# Fitting a helical minibinder to an acidic protein surface

How can a small helical protein grip a surface where nonpolar patches lie among charged side chains? This site on a bacterial DNA repair protein MmcB-related protein mixes proline, valine and tyrosine with many aspartates and glutamates and the occasional arginine. Covering the nonpolar groups is favorable, but taking water away from their charged neighbors is costly.

Target sequence: MPESQTLPKSPPQSAAESETGQEMDGYRSAAVARGICRLFARNDIWCLTEMPLRNGRRADLMGIDPKGRIVIVEIKTARGDLMGDAKWPDYLDYCDRFYWGLPPELDRACLEDAGFKPECCGIIVADEYDAEIVRPAPSHPLAAARRKKEAERLARVAMRRIAVQADPQCAPWGNEAG

Starting binder sequence: MTMAELADQLQRASEADDYDAALATYEQVKALFPADPSLEDEFLRIQRAFFRYLKRHHERQRARQ

All structures and outcomes here were computed rather than measured, so real binding may differ. Each mutant carried one substitution in the 65-residue binder and was compared with the template, meaning the best design up to that point.

## 1. F50L

Phe50, on the binder's third helix, rested against the target's Pro104. With leucine in its place, the mutant scored below the template and was set aside. Leu50 made no consistent target contact, although the binder's Phe51 gained one with target Val125. Leucine probably lacked the reach and flat face that let an aromatic ring cover a proline.

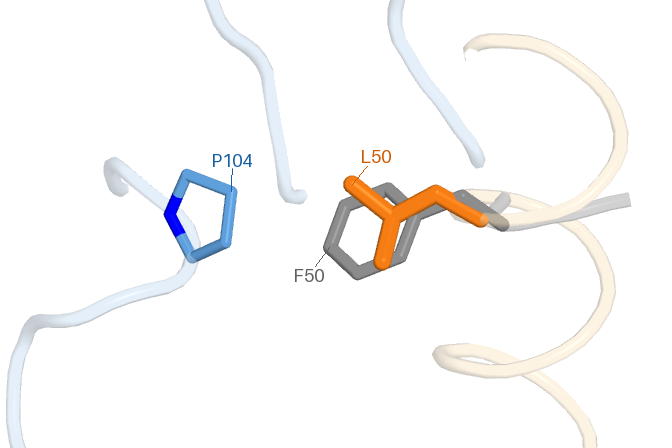
F50L beside target Pro104, with the old side chain in gray, the new one in orange and the target in blue. Throughout, dashed lines are the polar contacts of just the one model drawn; the text goes by what most predictions agree on, which may be fewer bonds.

## 2. Q65R

The binder's C-terminal residue, Gln65, only grazed the target's Glu112. Arginine there was predicted to bind better, and Q65R entered the template. Arg65 lay against Glu112 and formed a salt bridge with it, suggesting that a longer, positive side chain could make use of a carboxylate that glutamine hardly reached.

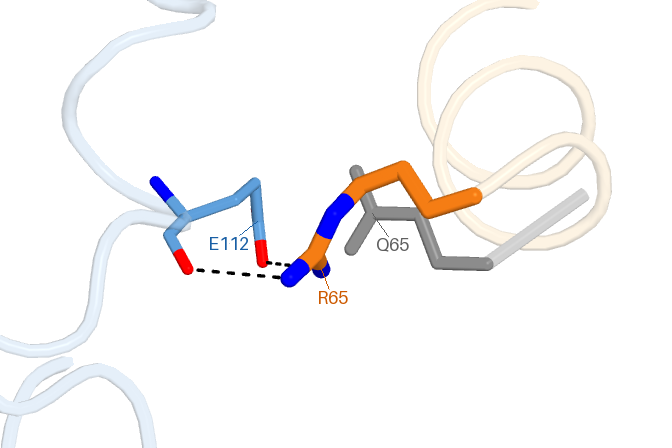
Q65R shown with target Glu112.

## 3. L54Y

Leu54, in binder helix 3, touched the target's Pro104 and Val125. Substituting tyrosine sharply reduced predicted binding, so leucine stayed. Tyr54 kept those partners, reached target Val134 and hydrogen-bonded to target Arg108. However, the binder's Tyr19 lost its own hydrogen bond to Arg108, while binder Leu23 and Lys55 lost contact with target Pro104 and Glu132, respectively. The larger ring may have gained its contacts at the expense of more valuable ones.

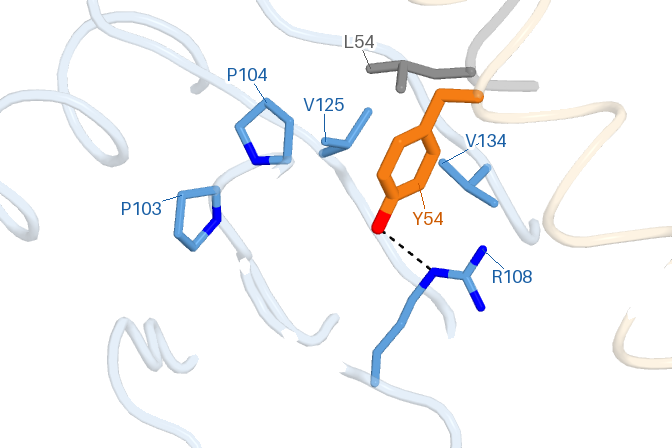
L54Y among target Pro103, Pro104, Arg108, Val125 and Val134.

## 4. Y19H

From binder helix 2, Tyr19 leaned on the target's Pro104 and hydrogen-bonded to its backbone and to target Arg108. The change to histidine was expected to hurt and was not kept. His19 merely brushed Pro104, and the hydrogen bonds were gone. Although histidine can form such bonds, it was probably too short to stand in for the tyrosine hydroxyl.

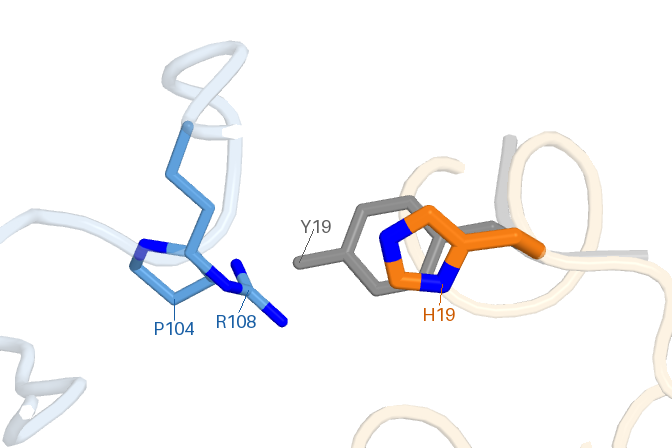
Y19H with target Pro104 and Arg108.

## 5. Y26P

Tyr26, within binder helix 2, lay against the target's Asp127 and hydrogen-bonded to it. The proline mutant scored far below the template and was discarded. It could not be placed reliably on the target, leaving no new contacts to interpret. Proline lacks both the hydroxyl and a backbone amide hydrogen, so it may have disturbed the helix as well as removing the bond to Asp127.

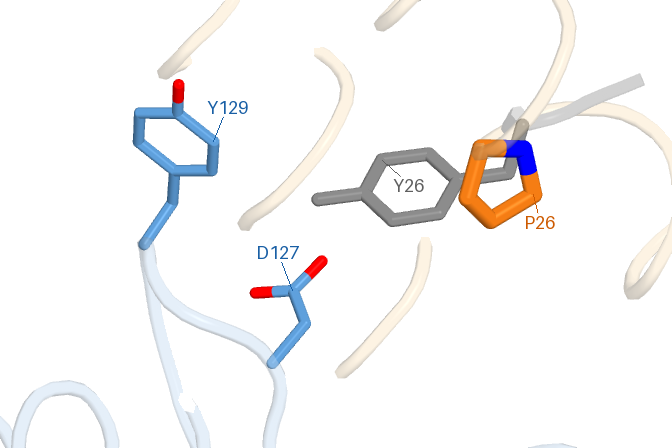
Y26P with target Asp127 and Tyr129.

## 6. K55Q

Lys55 of binder helix 3 ran alongside the target's Glu132. With glutamine there, the design was predicted to bind much worse, and lysine was retained. No dependable binding arrangement emerged. Losing a positive charge near an acidic strand may have mattered, but Lys55 had shown no salt bridge, and its contacts alone did not explain so large a drop.

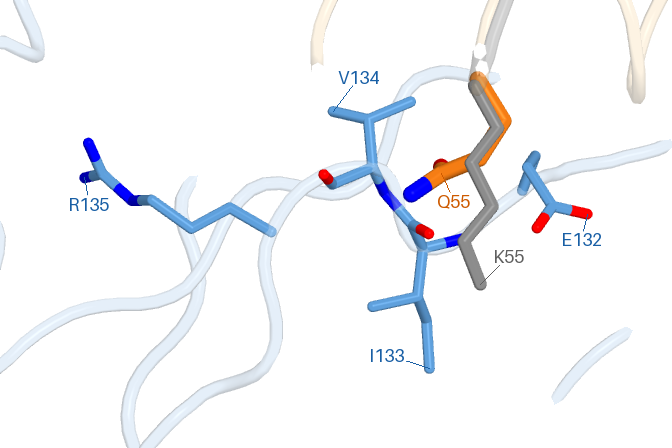
K55Q laid onto the earlier design's pose, near target Glu132, Ile133, Val134 and Arg135.

## 7. Q47K

Gln47, also in binder helix 3, contacted the target's Tyr129 and Asp130. Lysine greatly improved predicted binding, and Q47K joined Q65R in the template. Lys47 preserved that packing and added a salt bridge to Asp130. Its methylene chain probably did the same job as glutamine's, while its charged tip complemented the acid.

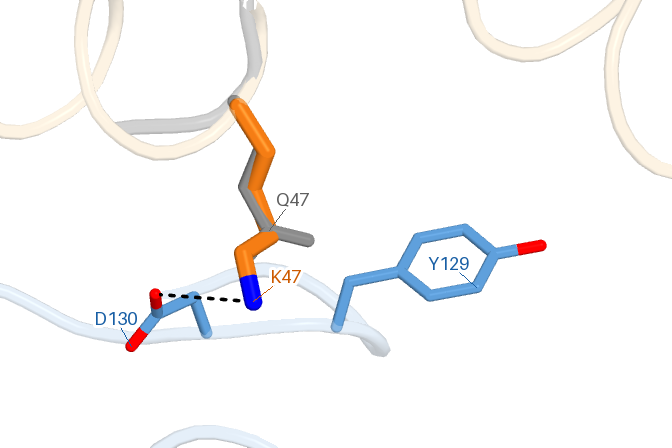
Q47K beside target Tyr129 and Asp130.

## 8. F33D

The binder's Phe33, in helix 2, sat against target Tyr129. An aspartate at this position was predicted to bind worse, leaving the template as it was. Asp33 found no lasting partner on the target, and several packing contacts shifted elsewhere. A short carboxylate was presumably a poor replacement for a ring covering Tyr129, particularly near an acidic stretch of the target.

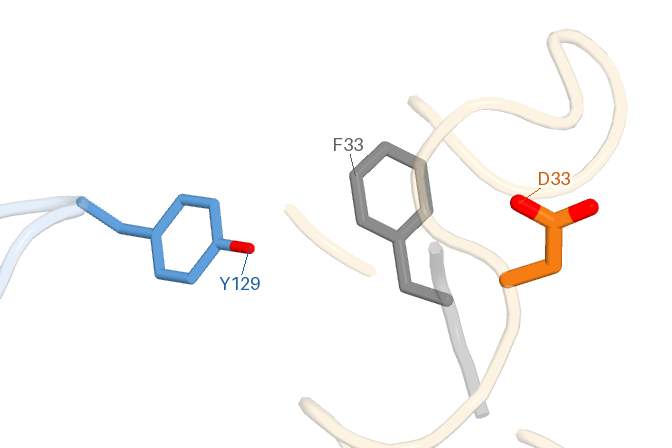
F33D shown with target Tyr129.

## 9. L23F

Leu23 of binder helix 2 met the target's Pro104 and Glu105. Predicted binding was essentially unchanged with phenylalanine, and the template kept leucine. Phe23 touched the same residues. Elsewhere, binder Phe51 gained contact with target Ala126, while binder Tyr19 stopped packing against Pro104. The position seemed to accept either hydrophobic side chain, with no reward for extra bulk.

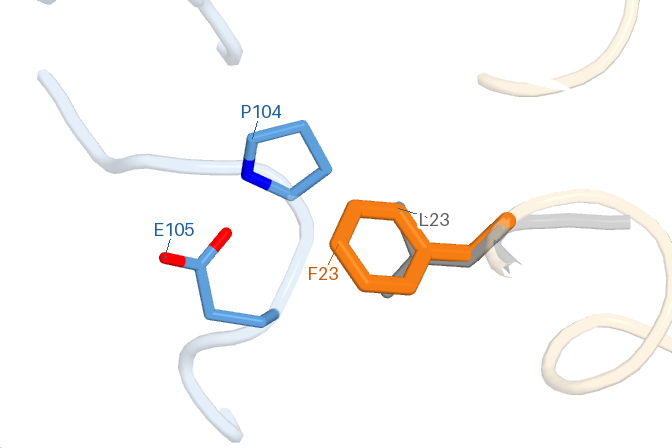
L23F next to target Pro104 and Glu105.

## 10. K30I

Lys30, in binder helix 2, formed salt bridges with the target's Asp127 and Glu128 and lay along its Tyr129. Isoleucine was expected to hurt badly and was not carried forward. Ile30 only skimmed target Glu105, and the binder shifted on the surface. New packing appeared, including binder Leu44 against Tyr129, but binder Tyr19 lost its hold on target Pro104. The lysine's salt bridges had probably helped to position the whole helix.

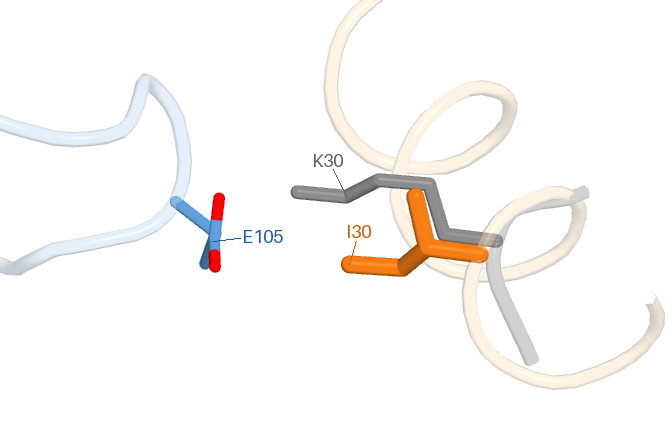
K30I near target Glu105, with the old binder laid onto the new pose.

## 11. Y26R

This substitution put arginine in place of binder Tyr26, the ring that touched and hydrogen-bonded to target Asp127. Predicted binding was greatly reduced, and tyrosine remained. Arg26 contacted the target's Pro104 and formed salt bridges with its Glu105 and Asp127. Among other rearrangements, binder Lys55 gained a bridge to target Glu132, but binder Lys30 lost its bridge to Asp127. Arginine may have competed with Lys30 for that acid. Together with the proline mutant, this suggested that tyrosine's particular shape and neutral hydroxyl suited the position.

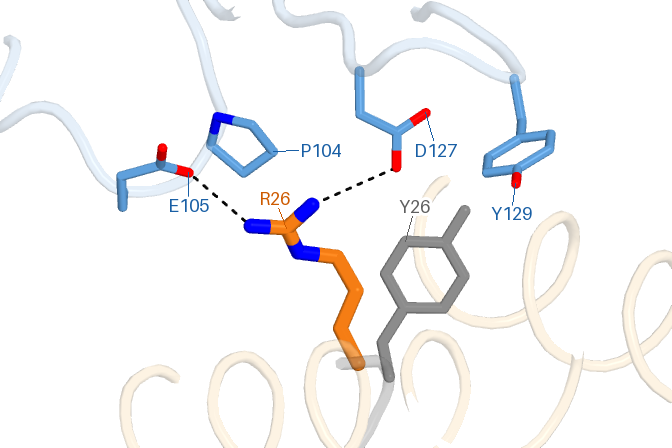
Y26R among target Pro104, Glu105, Asp127 and Tyr129.

## 12. F51R

Phe51, in binder helix 3, spread across the target's Asp127, Asp130, Ala131 and Glu132. The arginine mutant scored far below the template and was dropped. Its placement on the target was too uncertain to assign contacts. Although the neighbors were mostly acidic, the ring had probably covered their backbone and side-chain carbons, a snug setting in which a charge would be costly to bury.

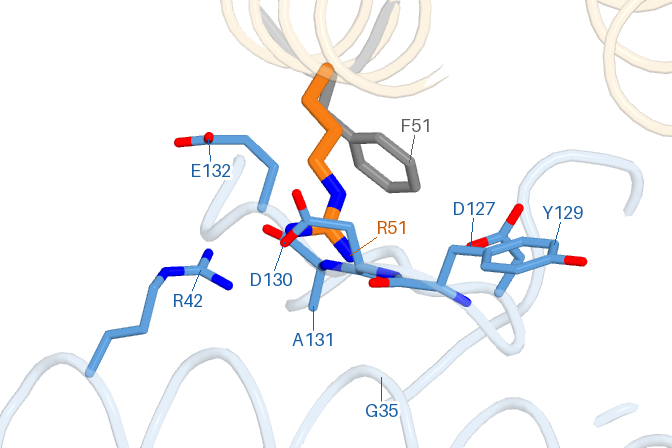
F51R laid onto the earlier design's pose, with target residues including Asp127, Asp130, Ala131 and Glu132.

## 13. F50R

Here arginine replaced binder Phe50, the ring resting on target Pro104. The design was predicted to bind much worse, so the template stood. No trustworthy model of the complex was obtained. Since leucine had also fallen short, the proline seemed to favor an aromatic partner, with a charged side chain even less suitable than a smaller nonpolar one.

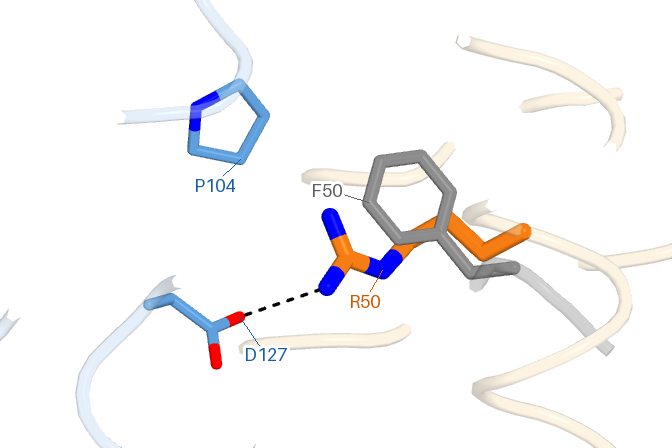
F50R with target Pro104 and Asp127.

## 14. R62K

In the template, Arg62 of binder helix 3 formed a salt bridge with target Glu112 while lying near the like-charged target Arg135. The lysine mutant scored about level with the template and was not adopted. Lys62 had no persistent target contact, and binder Tyr19 no longer packed against target Pro104. The lost bridge may have been worth little, perhaps because repulsion from Arg135 had offset it.

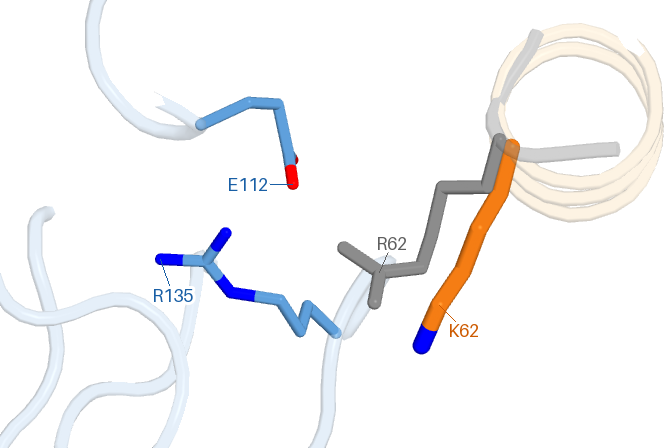
R62K shown with target Glu112 and Arg135.

## 15. P34E

Pro34, in binder helix 2, made only glancing contact with target Tyr129. Glutamate was expected to help, and the substitution was kept. Glu34 settled against Tyr129 and hydrogen-bonded to it, despite coming close to the negative charge of target Glu128. The added grip on the tyrosine apparently outweighed that repulsion, and removing a proline may also have eased the local backbone.

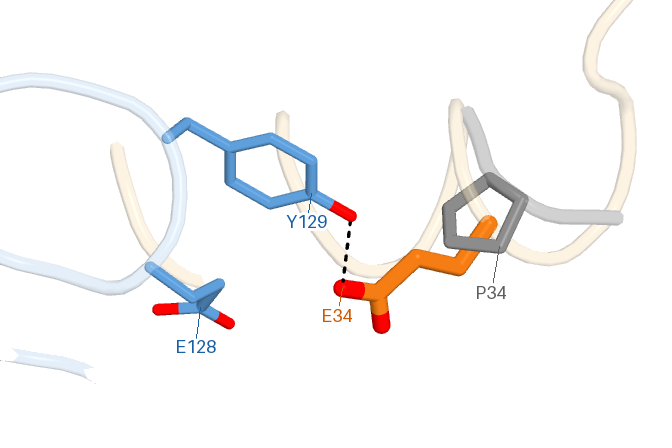
P34E beside target Glu128 and Tyr129.

## The final design and what the target wants

The best design combined Q65R, Q47K and P34E. It was predicted to bind far better than the starting binder, and its interface was modelled with confidence.

Final binder sequence: MTMAELADQLQRASEADDYDAALATYEQVKALFEADPSLEDEFLRIKRAFFRYLKRHHERQRARR

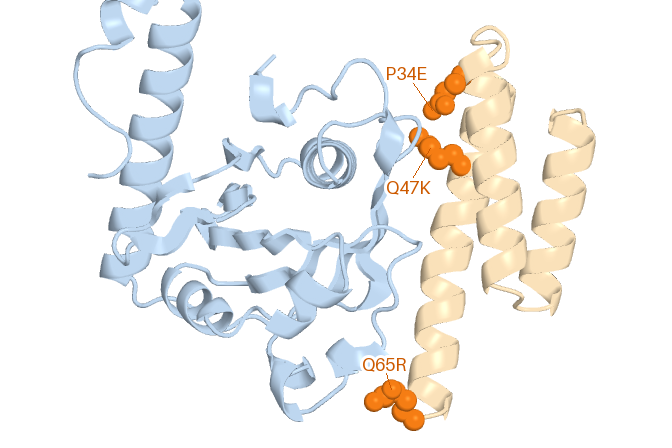
The whole final complex, with the target in pale blue, the binder in pale orange and the side chains that differ from the start as orange spheres.

The predictions favored aromatic side chains at the heart of the interface: binder Phe50 on target Pro104, binder Phe51 across the target's Asp127 to Glu132 segment, and binder Phe33 on target Tyr129. Tyrosine was preferred at binder positions 19 and 26, where it both packed and hydrogen-bonded. Binder position 54 did much better with leucine than with tyrosine against target Val125, whereas position 23 accepted leucine or phenylalanine.

Around this core, the predictions favored positive residues within reach of particular acids: binder Lys30 by target Asp127 and Glu128, binder Lys47 by target Asp130, and binder Lys55 by target Glu132. Binder Arg65 was also favored, and in the final model it touched target Glu112 while its salt bridge went to Asp113. Binder position 62 tolerated either arginine or lysine, and position 34 benefited from a glutamate that hydrogen-bonded to target Tyr129.

The changes to avoid, by these predictions, were shrinking the interface rings, putting proline at binder position 26, enlarging position 54 to tyrosine, and neutralizing the interface lysines. Even on this acidic surface, arginine was strongly disfavored in place of the binder's Tyr26, Phe50 or Phe51. Added positive charge was expected to help where it reached an acid while leaving the aromatic contacts in place.